Substitutions in a nanobody against a MazF family regulator

The target is a MazF family transcriptional regulator from Candidatus Desulfobacillus denitrificans.

Target sequence: MTNSDDARIRSWDVVILPFPFTERNAAKVRPAVVVSSEALHGRAGKFFLAMITSAGHAPVEGDVGISDIETAGLPVDSRVRPSKLATVERSAFRKRIGTLPKADRLHVLSSLHRFLAS

Starting nanobody, numbered sequentially along the chain: QVQLQESGGGLVQAGGSLRLSCKASGIDIRNAFMTWYRQAPGKERELVALINNKRTIYTVDSVKGRFTISRDNVQNTVYLEMNNLKPEDTAVYYCNAFDMRWDEDYWGQGTQVTVSS

All structures and binding effects here come from computation, not measurement.

The first mutant is F33W+D103Y, and its predicted effect is to reduce binding relative to the starting design. It puts a larger aromatic ring in the binder's CDR1 and replaces an acid with a ring in CDR3. Neither design settles into a reliable pose, so there are no contacts to explain the drop. The starting design remains the best so far.

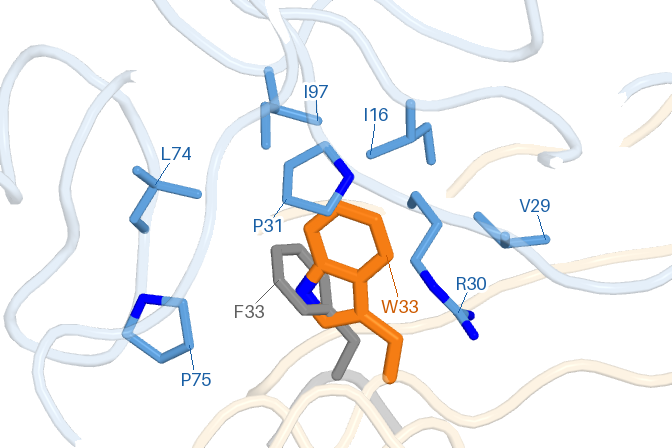
F33W near target I16, P31 and P75, with the old side chain in gray, the new one in orange and target residues in blue. These views use one predicted model apiece and draw its polar contacts as dashes; only those that persist from model to model count as bonds in the text.

With T56L+W102R, the binder is predicted to be stronger than the starting design. It now has a credible pose, in which CDR2's L56 lies against target K95 and I97, while CDR3's R102 only grazes target H57. Leucine plausibly suits an isoleucine and the hydrocarbon stem of a lysine better than a small, polar threonine does, though either substitution could be responsible. Both carry forward.

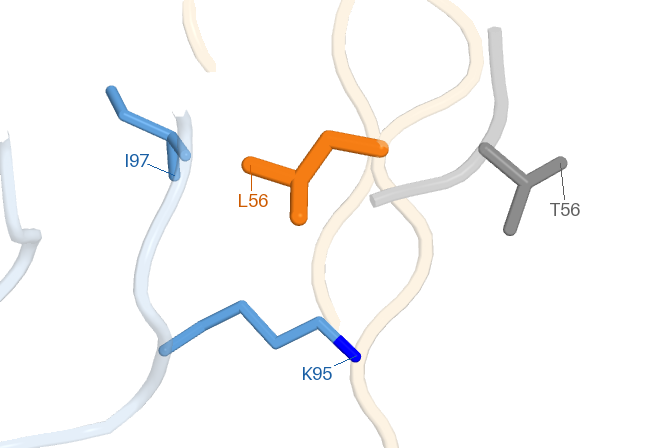
T56L beside target K95 and I97.

For A32V+T35S, the prediction is about the same affinity as the best design so far. Both sites lie in CDR1, at the fringe of the interface. Valine brushes target P75 just as alanine did, and serine gives up threonine's faint contact with target V29. Binder N31 and F33 also lose their packing on target V76 and I16, respectively, at no apparent net cost. The pair is not kept.

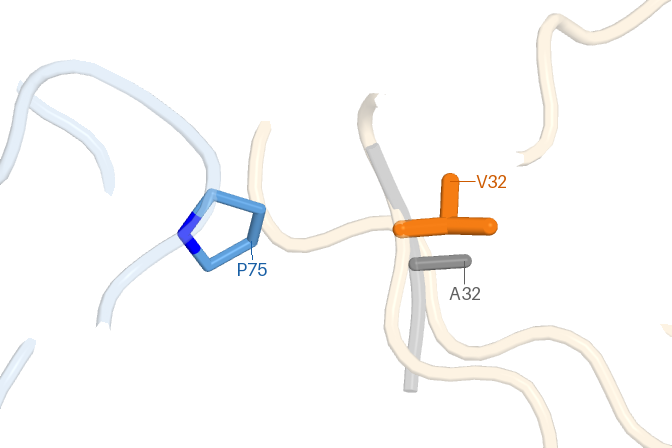
A32V beside target P75.

I57T+Y58D is predicted to strengthen binding. In CDR2, I57 hardly reached target K95, whereas T57 makes a backbone hydrogen bond to it. Y58 rested against target R94, and D58 keeps that contact while adding a salt bridge. Elsewhere, binder L50 gains packing on target R94, binder N53 meets target P75, and binder M100 forms a backbone hydrogen bond to target S54. Pairing an acid with the arginine is an attractive explanation, but the two substitutions aren't tested separately. This becomes the best design so far.

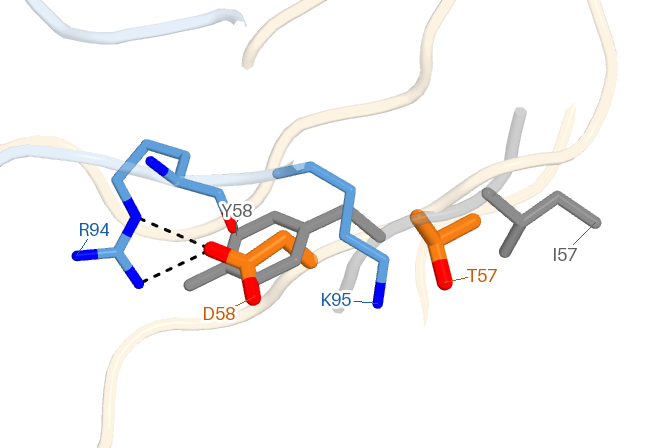
I57T+Y58D with target R94 and K95.

On L56M+T57S, the computed call is much weaker binding than the best design so far. Binder L56 had packed against target K95 and I97, and T57 had supplied the backbone bond to K95, but the mutant has no dependable pose. Both replacements are unbranched and more flexible, which might loosen CDR2 against this target strand. L56 and T57 stay.

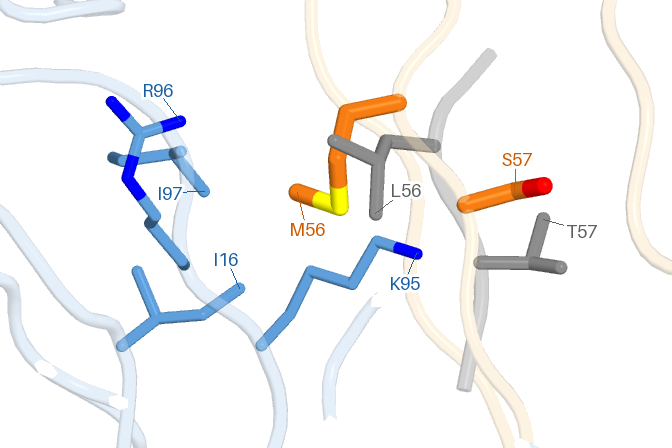
L56M+T57S near target K95, R96 and I97.

It would seem from the modelling that F98Y leaves affinity higher. This CDR3 ring packs against target R30 both before and after, and aromatic faces are generally good partners for arginine. Tyrosine's hydroxyl may suit the polar surroundings, but no new hydrogen bond to the target appears, so the contacts don't explain the gain. As a lone substitution it does earn the credit, and it joins the best design so far.

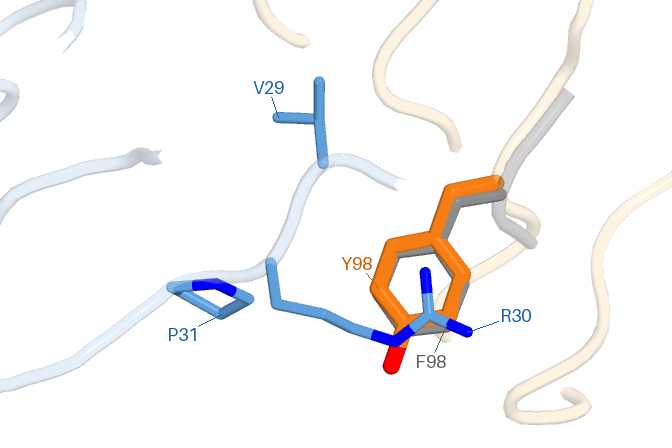
F98Y with target V29, R30 and P31.

What N53L does to predicted binding is reduce it sharply. Binder N53, in CDR2, sat against P75 in a target loop, and with leucine there the complex no longer has a trustworthy pose. A hydrophobic residue looks reasonable beside proline, but asparagine's polar side chain may help shape CDR2 or suit a partly exposed site. N53 is retained.

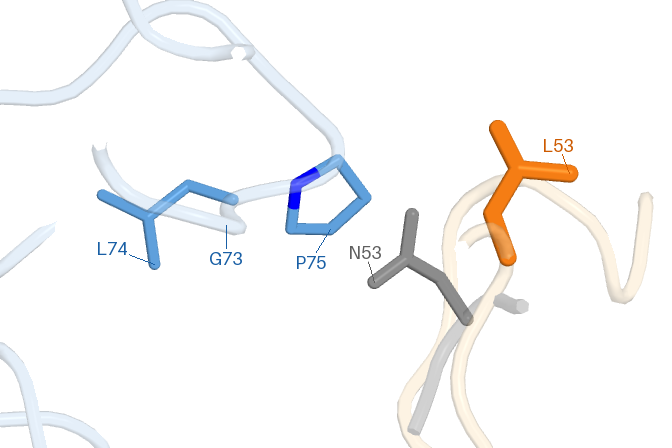
N53L near target G73, L74 and P75.

The binder with Y98Q+M100I comes out as a far weaker predicted hit than the best design so far. In CDR3, Y98 had covered target R30, while M100 reached target P31, L74, P75 and V76. No convincing pose survives. Glutamine lacks the ring, and isoleucine is shorter than methionine and branches near the backbone, so either could spoil the fit. The pair is dropped.

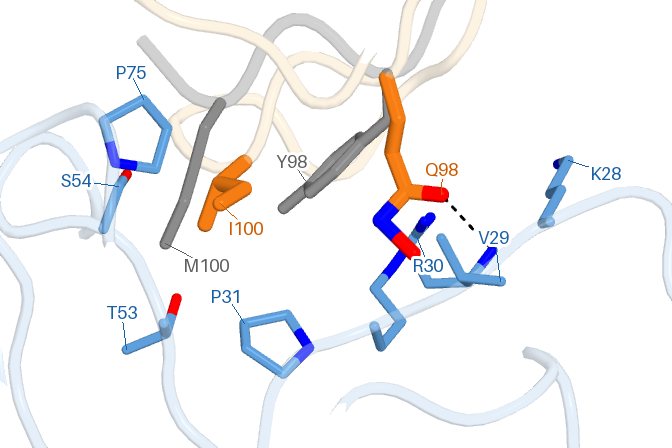
Y98Q+M100I near target R30, P31 and P75.

For R30F+L56F, the predicted outcome is a large loss of affinity. The local contacts hardly change: binder position 30, in CDR1, still skims target P75, and F56 lies on target I97 as leucine did. However, binder K54 loses its salt bridge to target E70, and binder M100 shifts from target L74 to T53. Binder K64 gains a salt bridge to target D5. This suggests that the nanobody sits differently and less favorably, and neither substitution is kept.

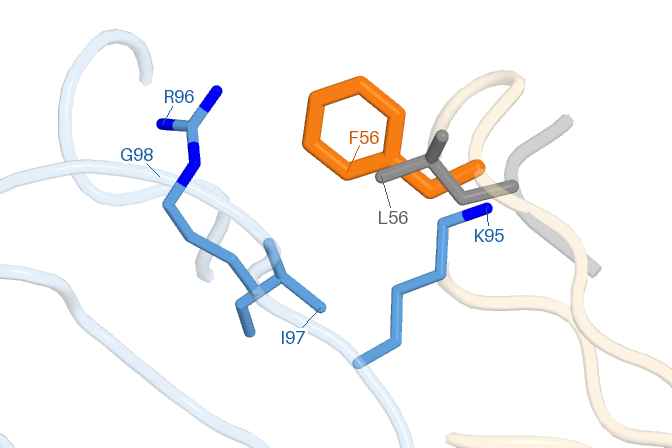
L56F near target K95, R96 and I97.

F33Y+D105N greatly weakens binding in the prediction. Binder F33 had nestled among target I16, P31 and P75, while D105 in CDR3 packed on target K28 and formed a salt bridge with target R30. The mutant's pose is unresolved. Tyrosine brings a hydroxyl to a hydrophobic patch, and asparagine removes the charge facing two basic residues, so both are plausible culprits. The pair is set aside.

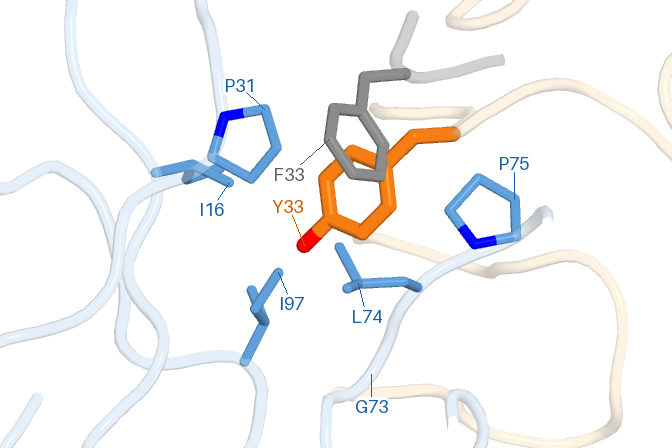
F33Y near target I16, P31 and P75.

The computed call on Y98N+R102M is much weakened binding relative to the best design so far. Binder Y98 had rested on target R30, and R102 had only a glancing contact with target H57, whereas the mutant cannot be placed reliably. Losing the ring is the likelier cause, given its closer contact, though removing a charge from CDR3 could matter too. Neither substitution carries forward.

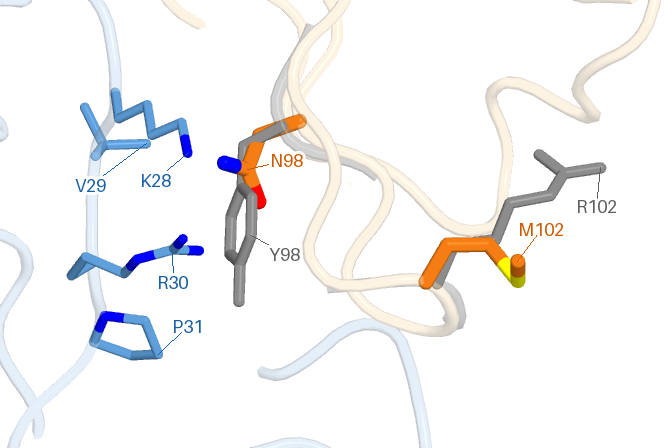
Y98N+R102M near target K28, R30 and P31.

M100W appears to leave predicted affinity far lower. Methionine in the binder's CDR3 had fitted against target P31, L74, P75 and V76, and tryptophan yields no credible pose. Since this substitution stands alone, it shows that being hydrophobic isn't enough here. The patch probably needs a slim, flexible chain that can follow its contours, and M100 stays.

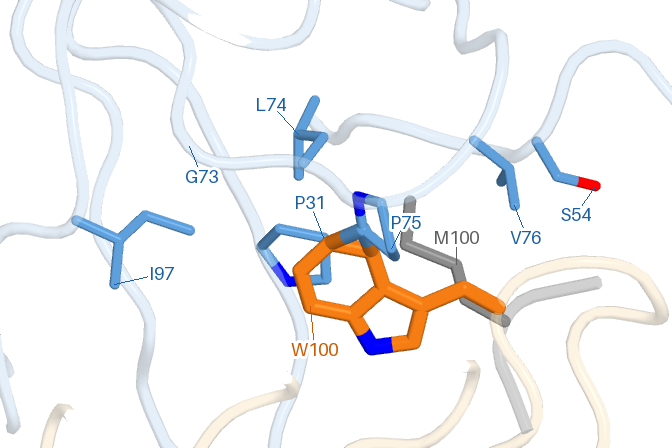
M100W near target P31, L74, P75 and V76.

The expected effect of Y98Q+R101S on binding is a steep reduction. Binder Y98 had packed on target R30 and binder R101 on target V76, and once both are replaced the pose becomes uncertain. This again removes the ring at 98, but serine also lacks arginine's reach and charge, so the blame can't be divided. The best design so far is unchanged.

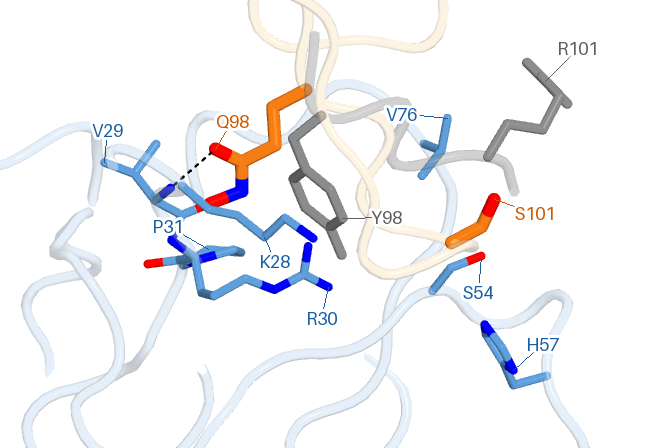
Y98Q+R101S near target R30, H57 and V76.

With M100T+D103L, the binder is modelled as much weaker than the best design so far. Binder M100 had spanned target P31 and L74 through V76, while D103 lay against target H57 and hydrogen-bonded to it. No reliable pose remains. Threonine is probably too short for the hydrophobic patch, and leucine's side chain cannot form a hydrogen bond. Both are discarded.

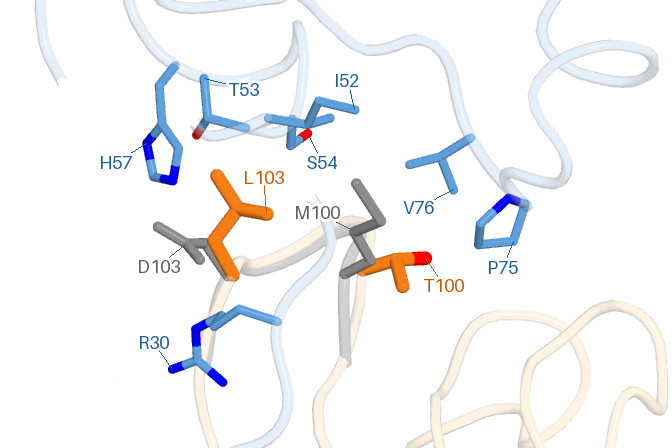
M100T+D103L laid onto the earlier design's pose, near target H57, P75 and V76.

For T57E+Y98W, the prediction is a loss of affinity. Binder E57 only brushes target K95, losing threonine's backbone bond and forming no salt bridge despite the opposite charges. W98 keeps target R30 and also reaches target P31, which binder F33 no longer packs against. CDR2 rearranges too: L50 leaves target R94, which binder L47 picks up, N53 leaves target P75, and N52 and K54 meet target G73. The larger ring may crowd its neighbors, or the lost backbone bond may be the cost. T57 and Y98 stay.

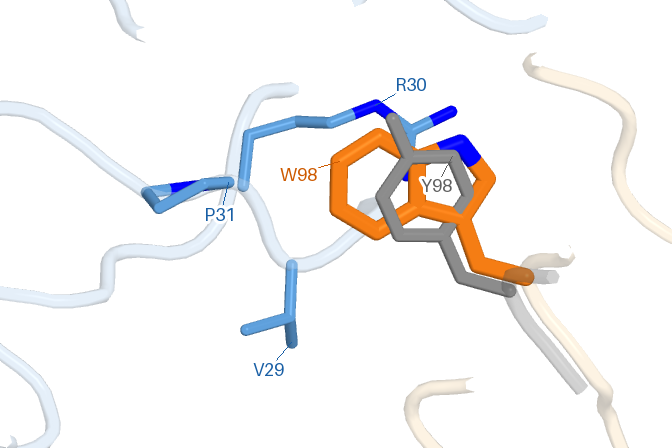
Y98W with target V29, R30 and P31.

N31L+D105N is predicted to weaken binding severely. Binder N31, in CDR1, had touched target V76, and D105 had sat against target K28 while pairing with target R30. The mutant has no well-defined pose. Both mutants containing D105N have now fared badly, which points toward the lost salt bridge, although each had a second substitution. This pair is dropped as well.

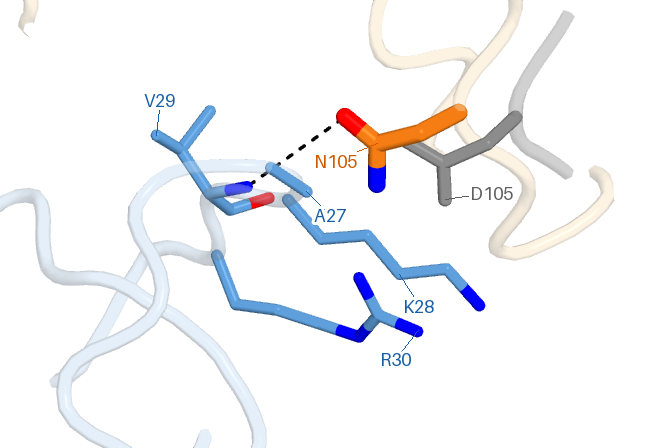
D105N near target K28, V29 and R30.

On N53H+D103Q, the computed call is essentially unchanged binding. Binder H53 keeps asparagine's contact with target P75 and adds L74. Q103 trades aspartate's hydrogen bond to target H57 for bonds to target T53 and the backbone of S54, and packs against all three. Both sites seem to accept another polar residue, unless opposing effects cancel. The extra contacts bring no clear gain, so the pair isn't adopted.

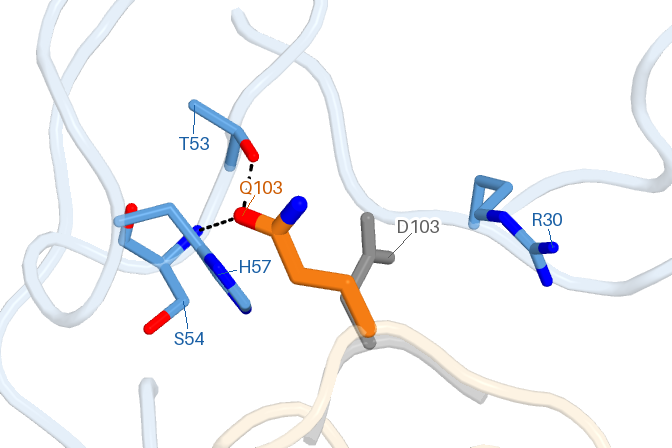
D103Q with target T53, S54 and H57.

It would seem that F33L+R101K leaves predicted affinity higher. Where binder F33 touched target I16, P31 and P75, L33 sits on I16 and V29, both in strands. K101 gives up arginine's packing on target V76 and makes a backbone hydrogen bond to target S54. Binder L47 gains target R94, and binder D103 bonds to target T53, while binder L50 loses target I16 and V29 and binder M100 loses target P31. The smaller leucine may let the loops settle differently, but neither substitution can claim the gain alone. Both are kept.

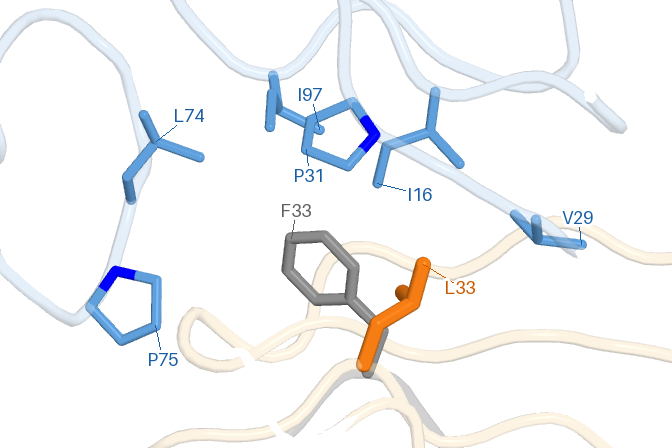
F33L near target I16, V29 and P31.

That mutant is the best design overall. It carries F33L+T56L+I57T+Y58D+F98Y+R101K+W102R, has a confidently modelled interface, and is predicted to bind far better than the starting design.

Final sequence: QVQLQESGGGLVQAGGSLRLSCKASGIDIRNALMTWYRQAPGKERELVALINNKRLTDTVDSVKGRFTISRDNVQNTVYLEMNNLKPEDTAVYYCNAYDMKRDEDYWGQGTQVTVSS

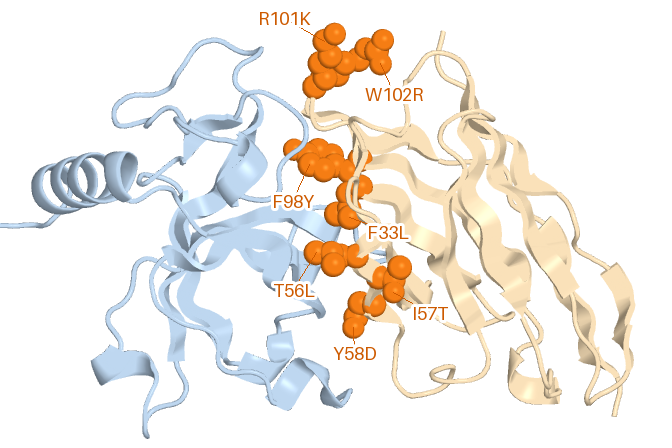
The final complex, with the target in pale blue, the binder in pale orange and side chains that differ from the start as orange spheres.

For this target, the predictions favor a CDR2 that lies along the strand from target R94 to I97. That means leucine at binder 56 against I97, backbone hydrogen bonds from binder T57 and T59, and an acid at binder 58 facing R94, which binder L47 and L50 also pack against. Nearby, binder K54 pairs with target E70, and binder 53 does best with a polar residue beside target P75.

In CDR3, they favor tyrosine at 98 and aspartate at 105, both engaging target R30, and a flexible methionine at 100 against target P75. Binder 100 through 102 make backbone bonds to target S54 and H57, and 103 suits a hydrogen-bonding side chain such as aspartate or glutamine. In CDR1, a medium-sized hydrophobic residue at 33 covers target I16 and V29.

The clearest substitutions to avoid are N53L and M100W, each predicted to be very costly alone. On the weaker evidence of paired substitutions, also avoid removing the ring at binder 98, neutralizing D105, shortening M100, replacing L56 or T57, or putting larger aromatics at 33 or 98.